# Mutational analysis of a minibinder against a putative pre-16S rRNA nuclease

The target was a putative pre-16S rRNA nuclease from Actinomycetota.

Target sequence: MNRGRRLGIDVGAVRVGVAICDPDGVLATPLLTVRRDVDGGADLRAIAGLVAEHDAVGVVVGLPRTLAGREGLAAEAARGFADALSGVLDVPVELSDERLTTVVATRQLRERGVKGRKQRAVVDQAAAVAILQGWLDARRLG

Starting binder sequence: DESEKELVFTVKNSKGKEYRFTGIPFFLFGGVLFKFSVYPVDSSEEDGKTDLLVLPPGYHPPSKYSKEEIEYRMRKFLDA

Modelled complex:
């Protein structure tokens, strides 16, 4: 794996969660959340700005798994977001399979267990952290 | 037996400065997330931070975390 910081992206209907890692690809941490802007592209520009600001060498976009018997609207949105990002970035954009139970539990943790403002901000970005950390661990730990 | 005990440890960054971490693990989906406060050991300043750490999927609670791996990850956090 090439050395350098990477961003992890969780594409939601309303918000896009962003995580970042250290240059050695060991630890993903929360970075921020941006509002989804399907028509205006402000979300894409914000992420491109973060790539430039942090000298990121790549971006990882979570690809939600579909439930049995249901089509993947979330997966289509994630693929479209990754494609749009690839069009505006000079660094690779990869899709990373994520487990639906991780996404669901992250959302449930936000709804049930988040009472402090610091905890809410961290939980809002937890899916992006999980996506990036999972991608990093698969490459570093096997 | 209390499976969600607070973790307390120290880690040196790449420049040799020691930091104390205190944190409580959260078990989630075959992995553990940590919520840490961190501050310099030789300082009376309260520079604590709280971050979310996602450990590898499939890890089982609570005895499955290698102390060495946790310390390695925290050193990278301090140097970031």
């Amino acid at each position: 794996m090439n050395r350098g910081r990477r961003l992890g992206i969780d594409v939601g209907a309303v918000r896009v969660g962003v995580a970042i890692c250290d240059p050695d690809g060991v630890l993903a941490t929360p970075l921020l959340t941006v509002r989804r802007d399907v028509d205006g592209g402000a979300d894409l520009r914000a992420i491109a700005g973060l790539v430039a600001e942090h000298d990121a060498v790549g971006v990882v976009v979570g690809l939600p798994r579909t439930l049995a018997g249901r089509e993947g609207l979330a997966a289509e949105a994630a693929r479209g977001f990754a494609d749009a990002l690839s069009g505006v970035l000079d660094v690779p954009v990869e899709l990373s399979d994520e487990r639906l139970t991780t996404v669901v539990a992250t959302r449930q943790l936000r709804e049930r267990g988040v009472k402090g403002r610091k905890q809410r901000a961290v939980v809002d970005q937890a899916a992006a952290v999980a996506i990036l950390q999972g991608w990093l661990d698969a490459r570093r730990l096997g | 037996d209390e499976s969600e005990k607070e973790l307390v440890f120290t880690v040196k960054n790449s420049k040799g400065k020691e930091y104390r971490f205190t944190g409580i693990p959260f078990f989630l989906f075959g992995g553990v997330l940590f919520k840490f406060s961190v501050y310099p050991v030789d300082s009376s300043e309260e520079d604590g931070k709280t971050d979310l750490l996602v450990l590898p999927p499939g890890y089982h609670p609570p005895s499955k975390y290698s102390k060495e791996e946790i310390e390695y990850r925290m050193r990278k956090f301090l140097d970031a």

All structures and changes in binding described here were computed, and none was measured.

## 1. Mutant V54Y

V54Y replaced a valine in strand 5 of the starting binder, whose position on the target was too uncertain to assign contacts. Predicted binding was weaker, so the starting design remained the baseline. The mutant could not be placed reliably either, leaving no contacts to explain the result.

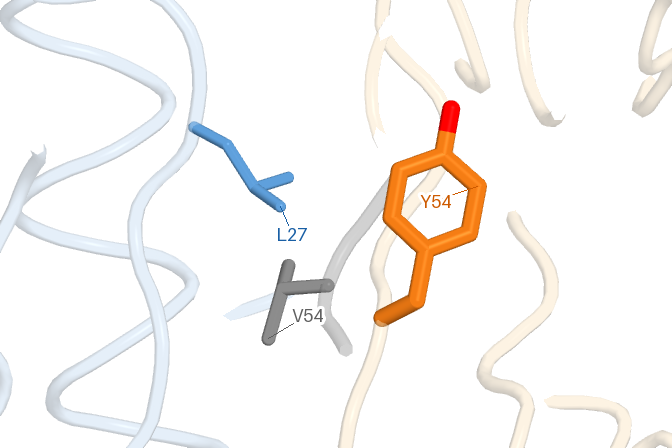
Binder mutation V54Y near target L27, with the old binder overlaid on the new pose, the old side chain in gray, the new one in orange and the target residue in blue. Dashes in these pictures mark polar contacts in a single prediction; only those that persist from model to model count as bonds in the text.

## 2. Mutant D51M

D51M exchanged an aspartate in binder strand 5, also without assignable contacts, for methionine. Predicted affinity rose sharply, and this mutant became the baseline. The binder now adopted a defined pose, with its M51 against target L27. A flexible, nonpolar side chain probably suited this leucine better than a carboxylate, which is costly to remove from water.

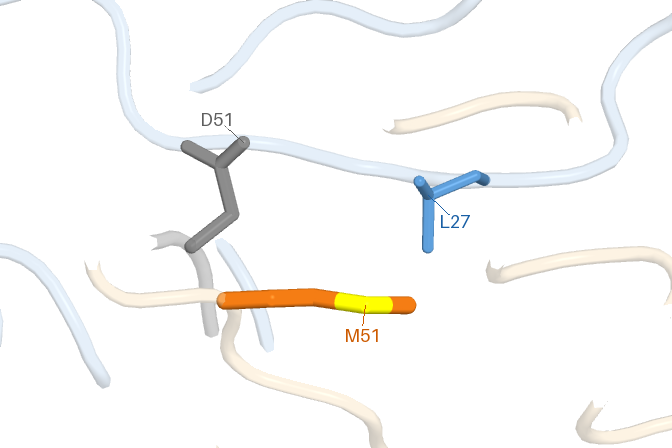
Binder mutation D51M beside target L27.

## 3. Mutant Y72D

Y72D put aspartate in binder helix 1, where the tyrosine had rested on target V26. The mutation was computed to be highly unfavorable and was discarded. The complex no longer had a dependable arrangement, plausibly because a short, charged side chain could not cover the valine as the aromatic ring had.

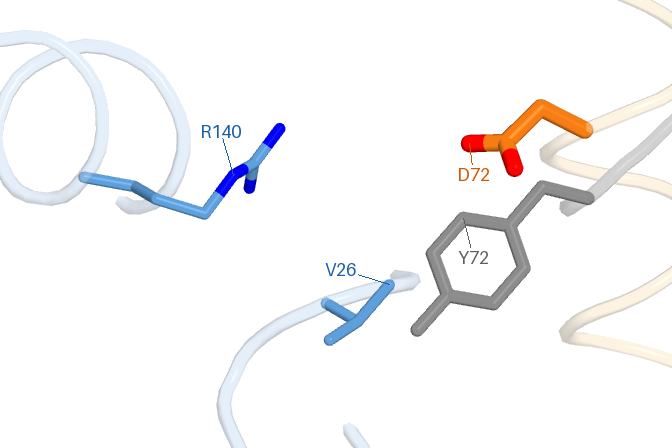
Binder mutation Y72D with target V26 and R140.

## 4. Mutant F77L

F77L substituted leucine for a phenylalanine in binder helix 1 that touched target L27. Predicted binding was much weaker than for the baseline, which was retained. The mutant had no well-defined pose. Since leucine is also hydrophobic, the size or shape of the ring seemed to matter.

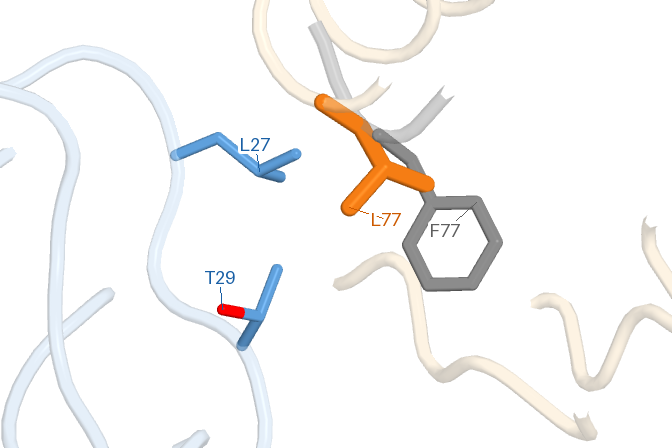
Binder mutation F77L with target L27 and T29.

## 5. Mutant F26M

F26M altered binder strand 3, where the phenylalanine lay against target L109 and R112. Predicted affinity was essentially unchanged, and the baseline stood. Binder M26 kept only the contact with L109. Elsewhere, binder V54 reached target T102, while binder L33 left target L109. These changes may have offset one another, or simply contributed little.

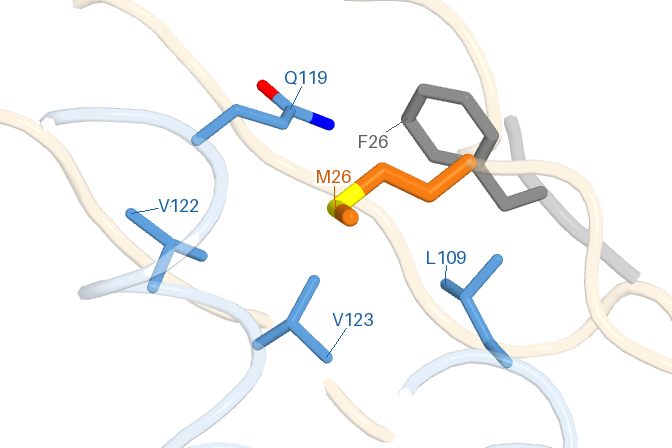
Binder mutation F26M with target L109, Q119, V122 and V123, the old binder overlaid on the new pose.

## 6. Mutant L52V

L52V shortened a side chain in binder strand 5 that contacted target V122, A126 and V129. The mutation was predicted to destabilize the complex greatly and was dropped. Binder V52 reached only A126, and binder Y59 lost its contact with target L141. Valine was probably too short to span this helical surface.

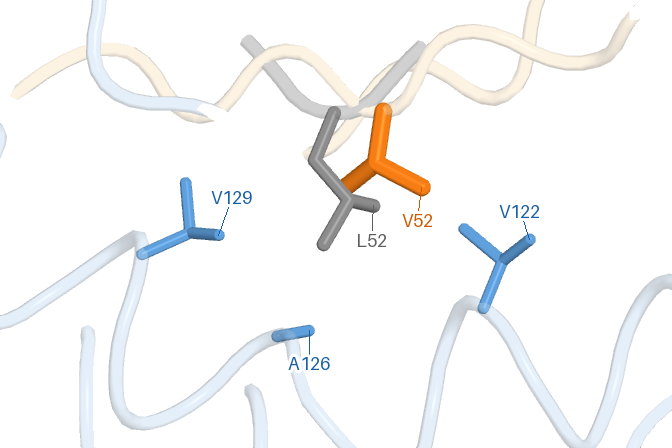
Binder mutation L52V with target V122, A126 and V129.

## 7. Mutant F77H

F77H placed histidine at the binder helix position where phenylalanine met target L27. Predicted affinity fell steeply, so F77 stayed. No reliable pose emerged. Histidine is aromatic but smaller and more polar, and together with F77L the result suggested a need for a large, nonpolar ring.

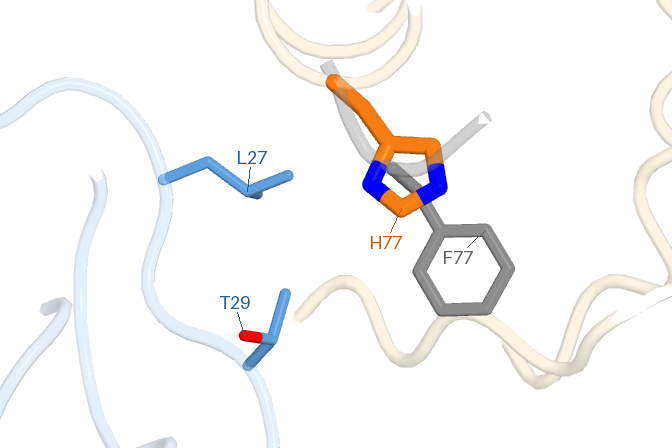
Binder mutation F77H with target L27 and T29.

## 8. Mutant R73L

R73L replaced an arginine in binder helix 1 that touched target L27, formed a salt bridge with target D137 and lay near the like charge of target R140. The change was computed to be strongly unfavorable and was not kept.

Binder L73 only grazed target V26 and L27, and the pose shifted. Binder V54, P57 and K76 gained contacts with target T102, D137 and D22, respectively, while binder F26, M51 and L52 lost theirs with target R112, L27 and V122. Losing the bridge to D137 probably outweighed any relief of repulsion from R140.

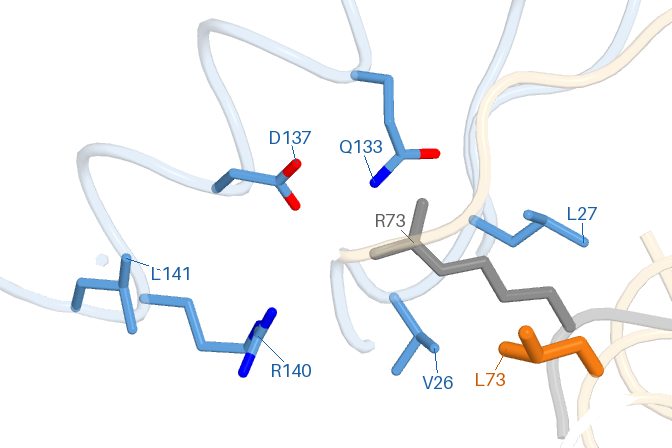
Binder mutation R73L with target V26, L27, D137 and R140 among the residues drawn.

## 9. Mutant S37M

S37M enlarged a serine in binder strand 4 that had no consistent contact with the target. The mutation was computed to be roughly neutral, and the baseline kept serine. Methionine found no lasting partner either, suggesting that this position lay outside the interface.

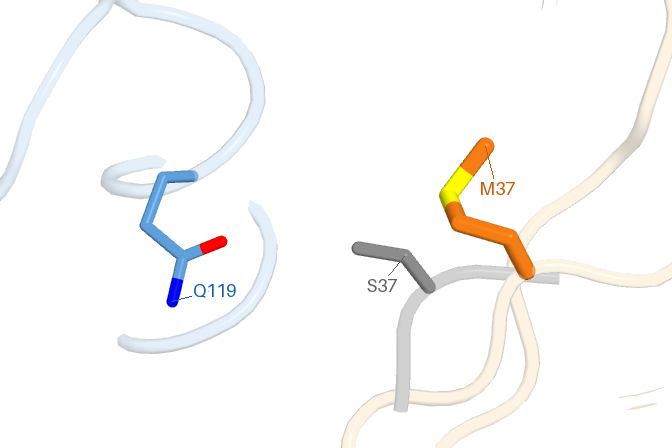
Binder mutation S37M near target Q119.

## 10. Mutant F26T

F26T put a small, polar residue in place of the binder ring that touched target L109 and R112. Predicted binding was about as strong as before, and the baseline was unchanged. Binder T26 made no persistent contact with the target. Taken with F26M, this implied that the ring's contacts were dispensable.

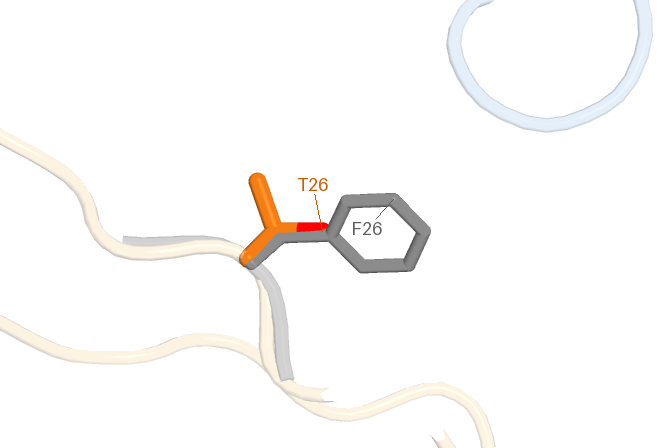
Binder mutation F26T, with the old binder overlaid on the new pose and no target residue near enough to draw.

## 11. Mutant R73V

R73V introduced valine where the binder's arginine touched target L27 and paired with target D137, close to target R140. Predicted affinity fell far below that of the baseline, which was kept. The mutant could not be positioned with confidence. Like leucine, valine offered no charge to D137, and its branched shape may also have suited the helix poorly.

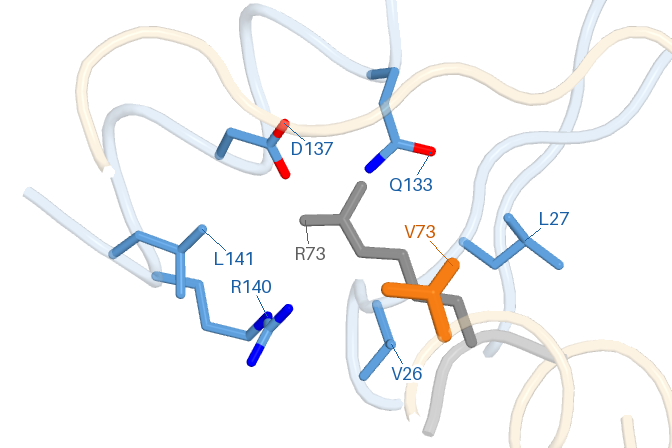
Binder mutation R73V overlaid on the earlier pose, with target residues including L27, D137 and R140.

## 12. Mutant V54Y in the D51M background

V54Y was now made in a binder whose V54 contacted target A130 and Q133. The mutation was predicted to stabilize the complex, and it joined D51M in the baseline.

Tyrosine kept the same partners, but the pose shifted. Binder F29 gained contacts with target A127 and A130, and binder P56 with target Q133. Binder L33 left target L109, and binder L52 left target V122 and A126. The larger ring may have favored a better seating along the target helix. The contrast with the first mutant suggested that this benefit depended on M51 establishing a pose.

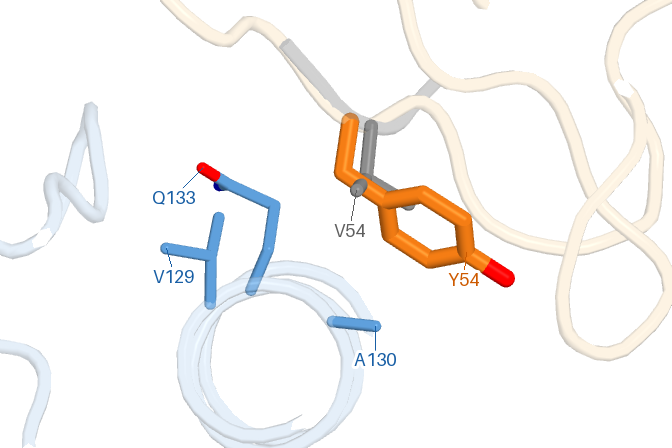
Binder mutation V54Y with target V129, A130 and Q133.

## 13. Mutant R73G

R73G removed the binder side chain that still formed a salt bridge with target D137 near target R140. Predicted binding was far weaker, and arginine was retained. The pose became uncertain. Glycine may have loosened the helix, but the loss shared with the leucine and valine mutants was a long, positive side chain able to reach D137.

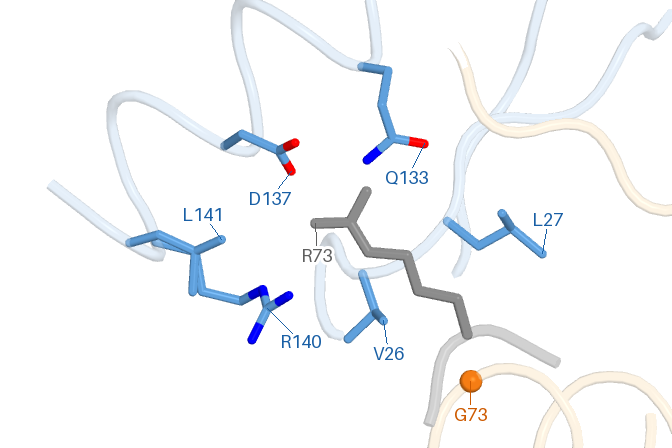
Binder mutation R73G overlaid on the earlier pose, with target residues including Q133, D137 and R140.

## 14. Mutant F29D

F29D changed a binder loop residue whose ring covered target A126, A127 and A130. The mutation was computed to be unfavorable and was set aside. Binder D29 formed a salt bridge with target R99, while binder L33 regained target L109 and binder T50 and L52 met target V122. These gains apparently did not repay the loss of nonpolar packing over the alanines.

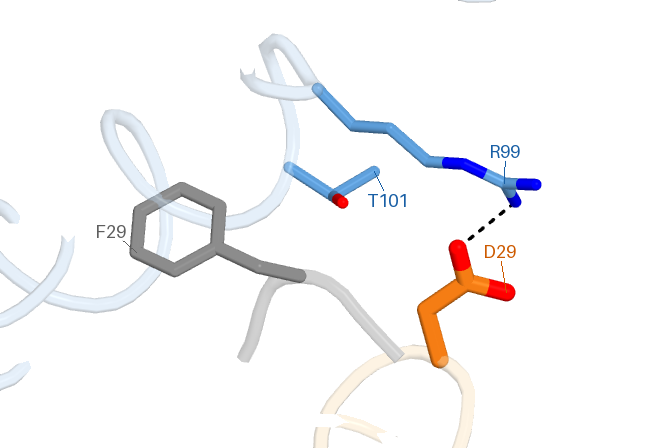
Binder mutation F29D with target R99 and T101, the old binder overlaid on the new pose.

## 15. Mutant K76I

K76I replaced a lysine in binder helix 1 that formed salt bridges with target D22 and D24 and touched target V26. Predicted affinity rose, and the mutation entered the baseline. Binder I76 lay against target D22, V26 and L27. Exposed salt bridges often contribute little because water competes for the charges, so extending the hydrophobic contact to L27 was probably worth more.

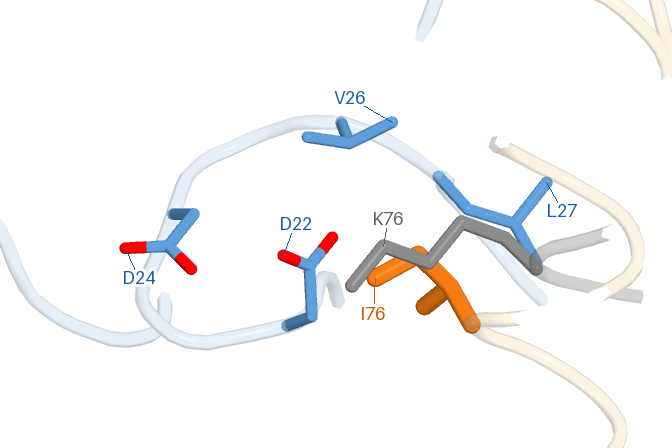
Binder mutation K76I with target D22, D24, V26 and L27.

## 16. Mutant E69Q

E69Q neutralized a glutamate in binder helix 1 that formed a salt bridge with target R140. It was predicted to destabilize the complex severely, so the baseline kept E69. Binder Q69 had no stable partner on the target, and binder Y65 lost its hydrogen bond to target D137. Because glutamine is similar in size to glutamate, the missing charge was the likely cause.

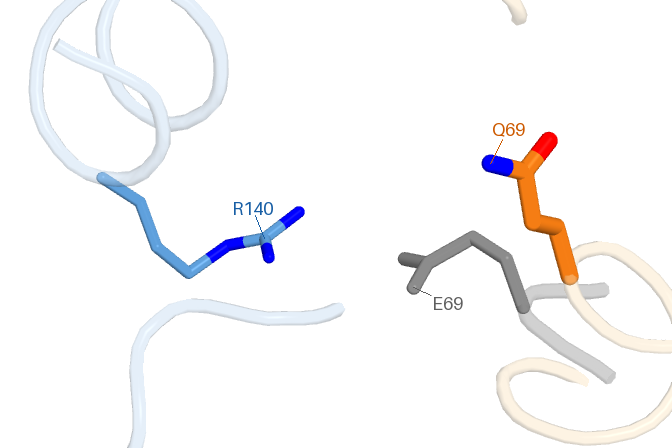
Binder mutation E69Q beside target R140.

## The final design

The best design overall carried D51M, V54Y and K76I. Its predicted binding was far stronger than that of the start, and its interface was modelled with confidence.

Final binder sequence: DESEKELVFTVKNSKGKEYRFTGIPFFLFGGVLFKFSVYPVDSSEEDGKTMLLYLPPGYHPPSKYSKEEIEYRMRIFLDA

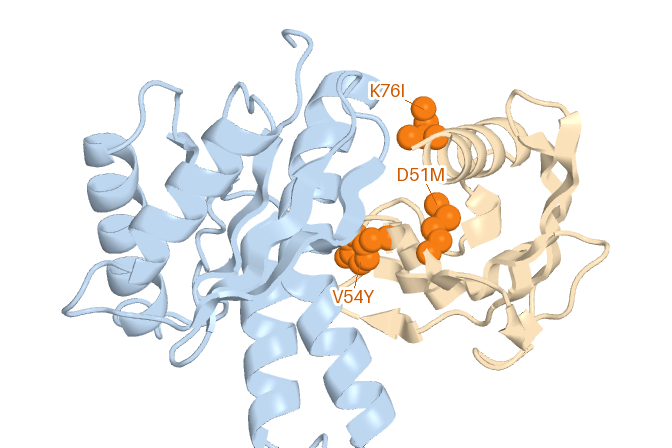
The final complex, with the target in pale blue, the binder in pale orange and the side chains that differ from the start as orange spheres.

## What the target wanted from a binder

Around target V26 and L27, the predictions favored hydrophobic side chains: methionine at binder position 51, tyrosine at 72 and isoleucine at 76. Phenylalanine was preferred at 77, although it had no steady target contact in the final complex and may also have supported the binder's fold.

Along the target helix bearing A126, A130 and Q133, the predictions favored the aromatic rings of binder F29 and Y54, the latter only with M51 present. Leucine was preferred to valine at binder position 52, which finally touched target P30 and Q125. Binder L28, L33, K35 and P56 also lined the helical surface but were not varied.

At target D137 and R140, the predictions favored complementary charges on binder R73 and E69, accompanied by a hydrogen bond from binder Y65. Binder positions 26 and 37 tolerated the mutations tried. For strong predicted binding, the changes to avoid were placing charges against the nonpolar patches, shrinking the side chains at binder positions 52 and 77, and removing the charge at 69 or 73.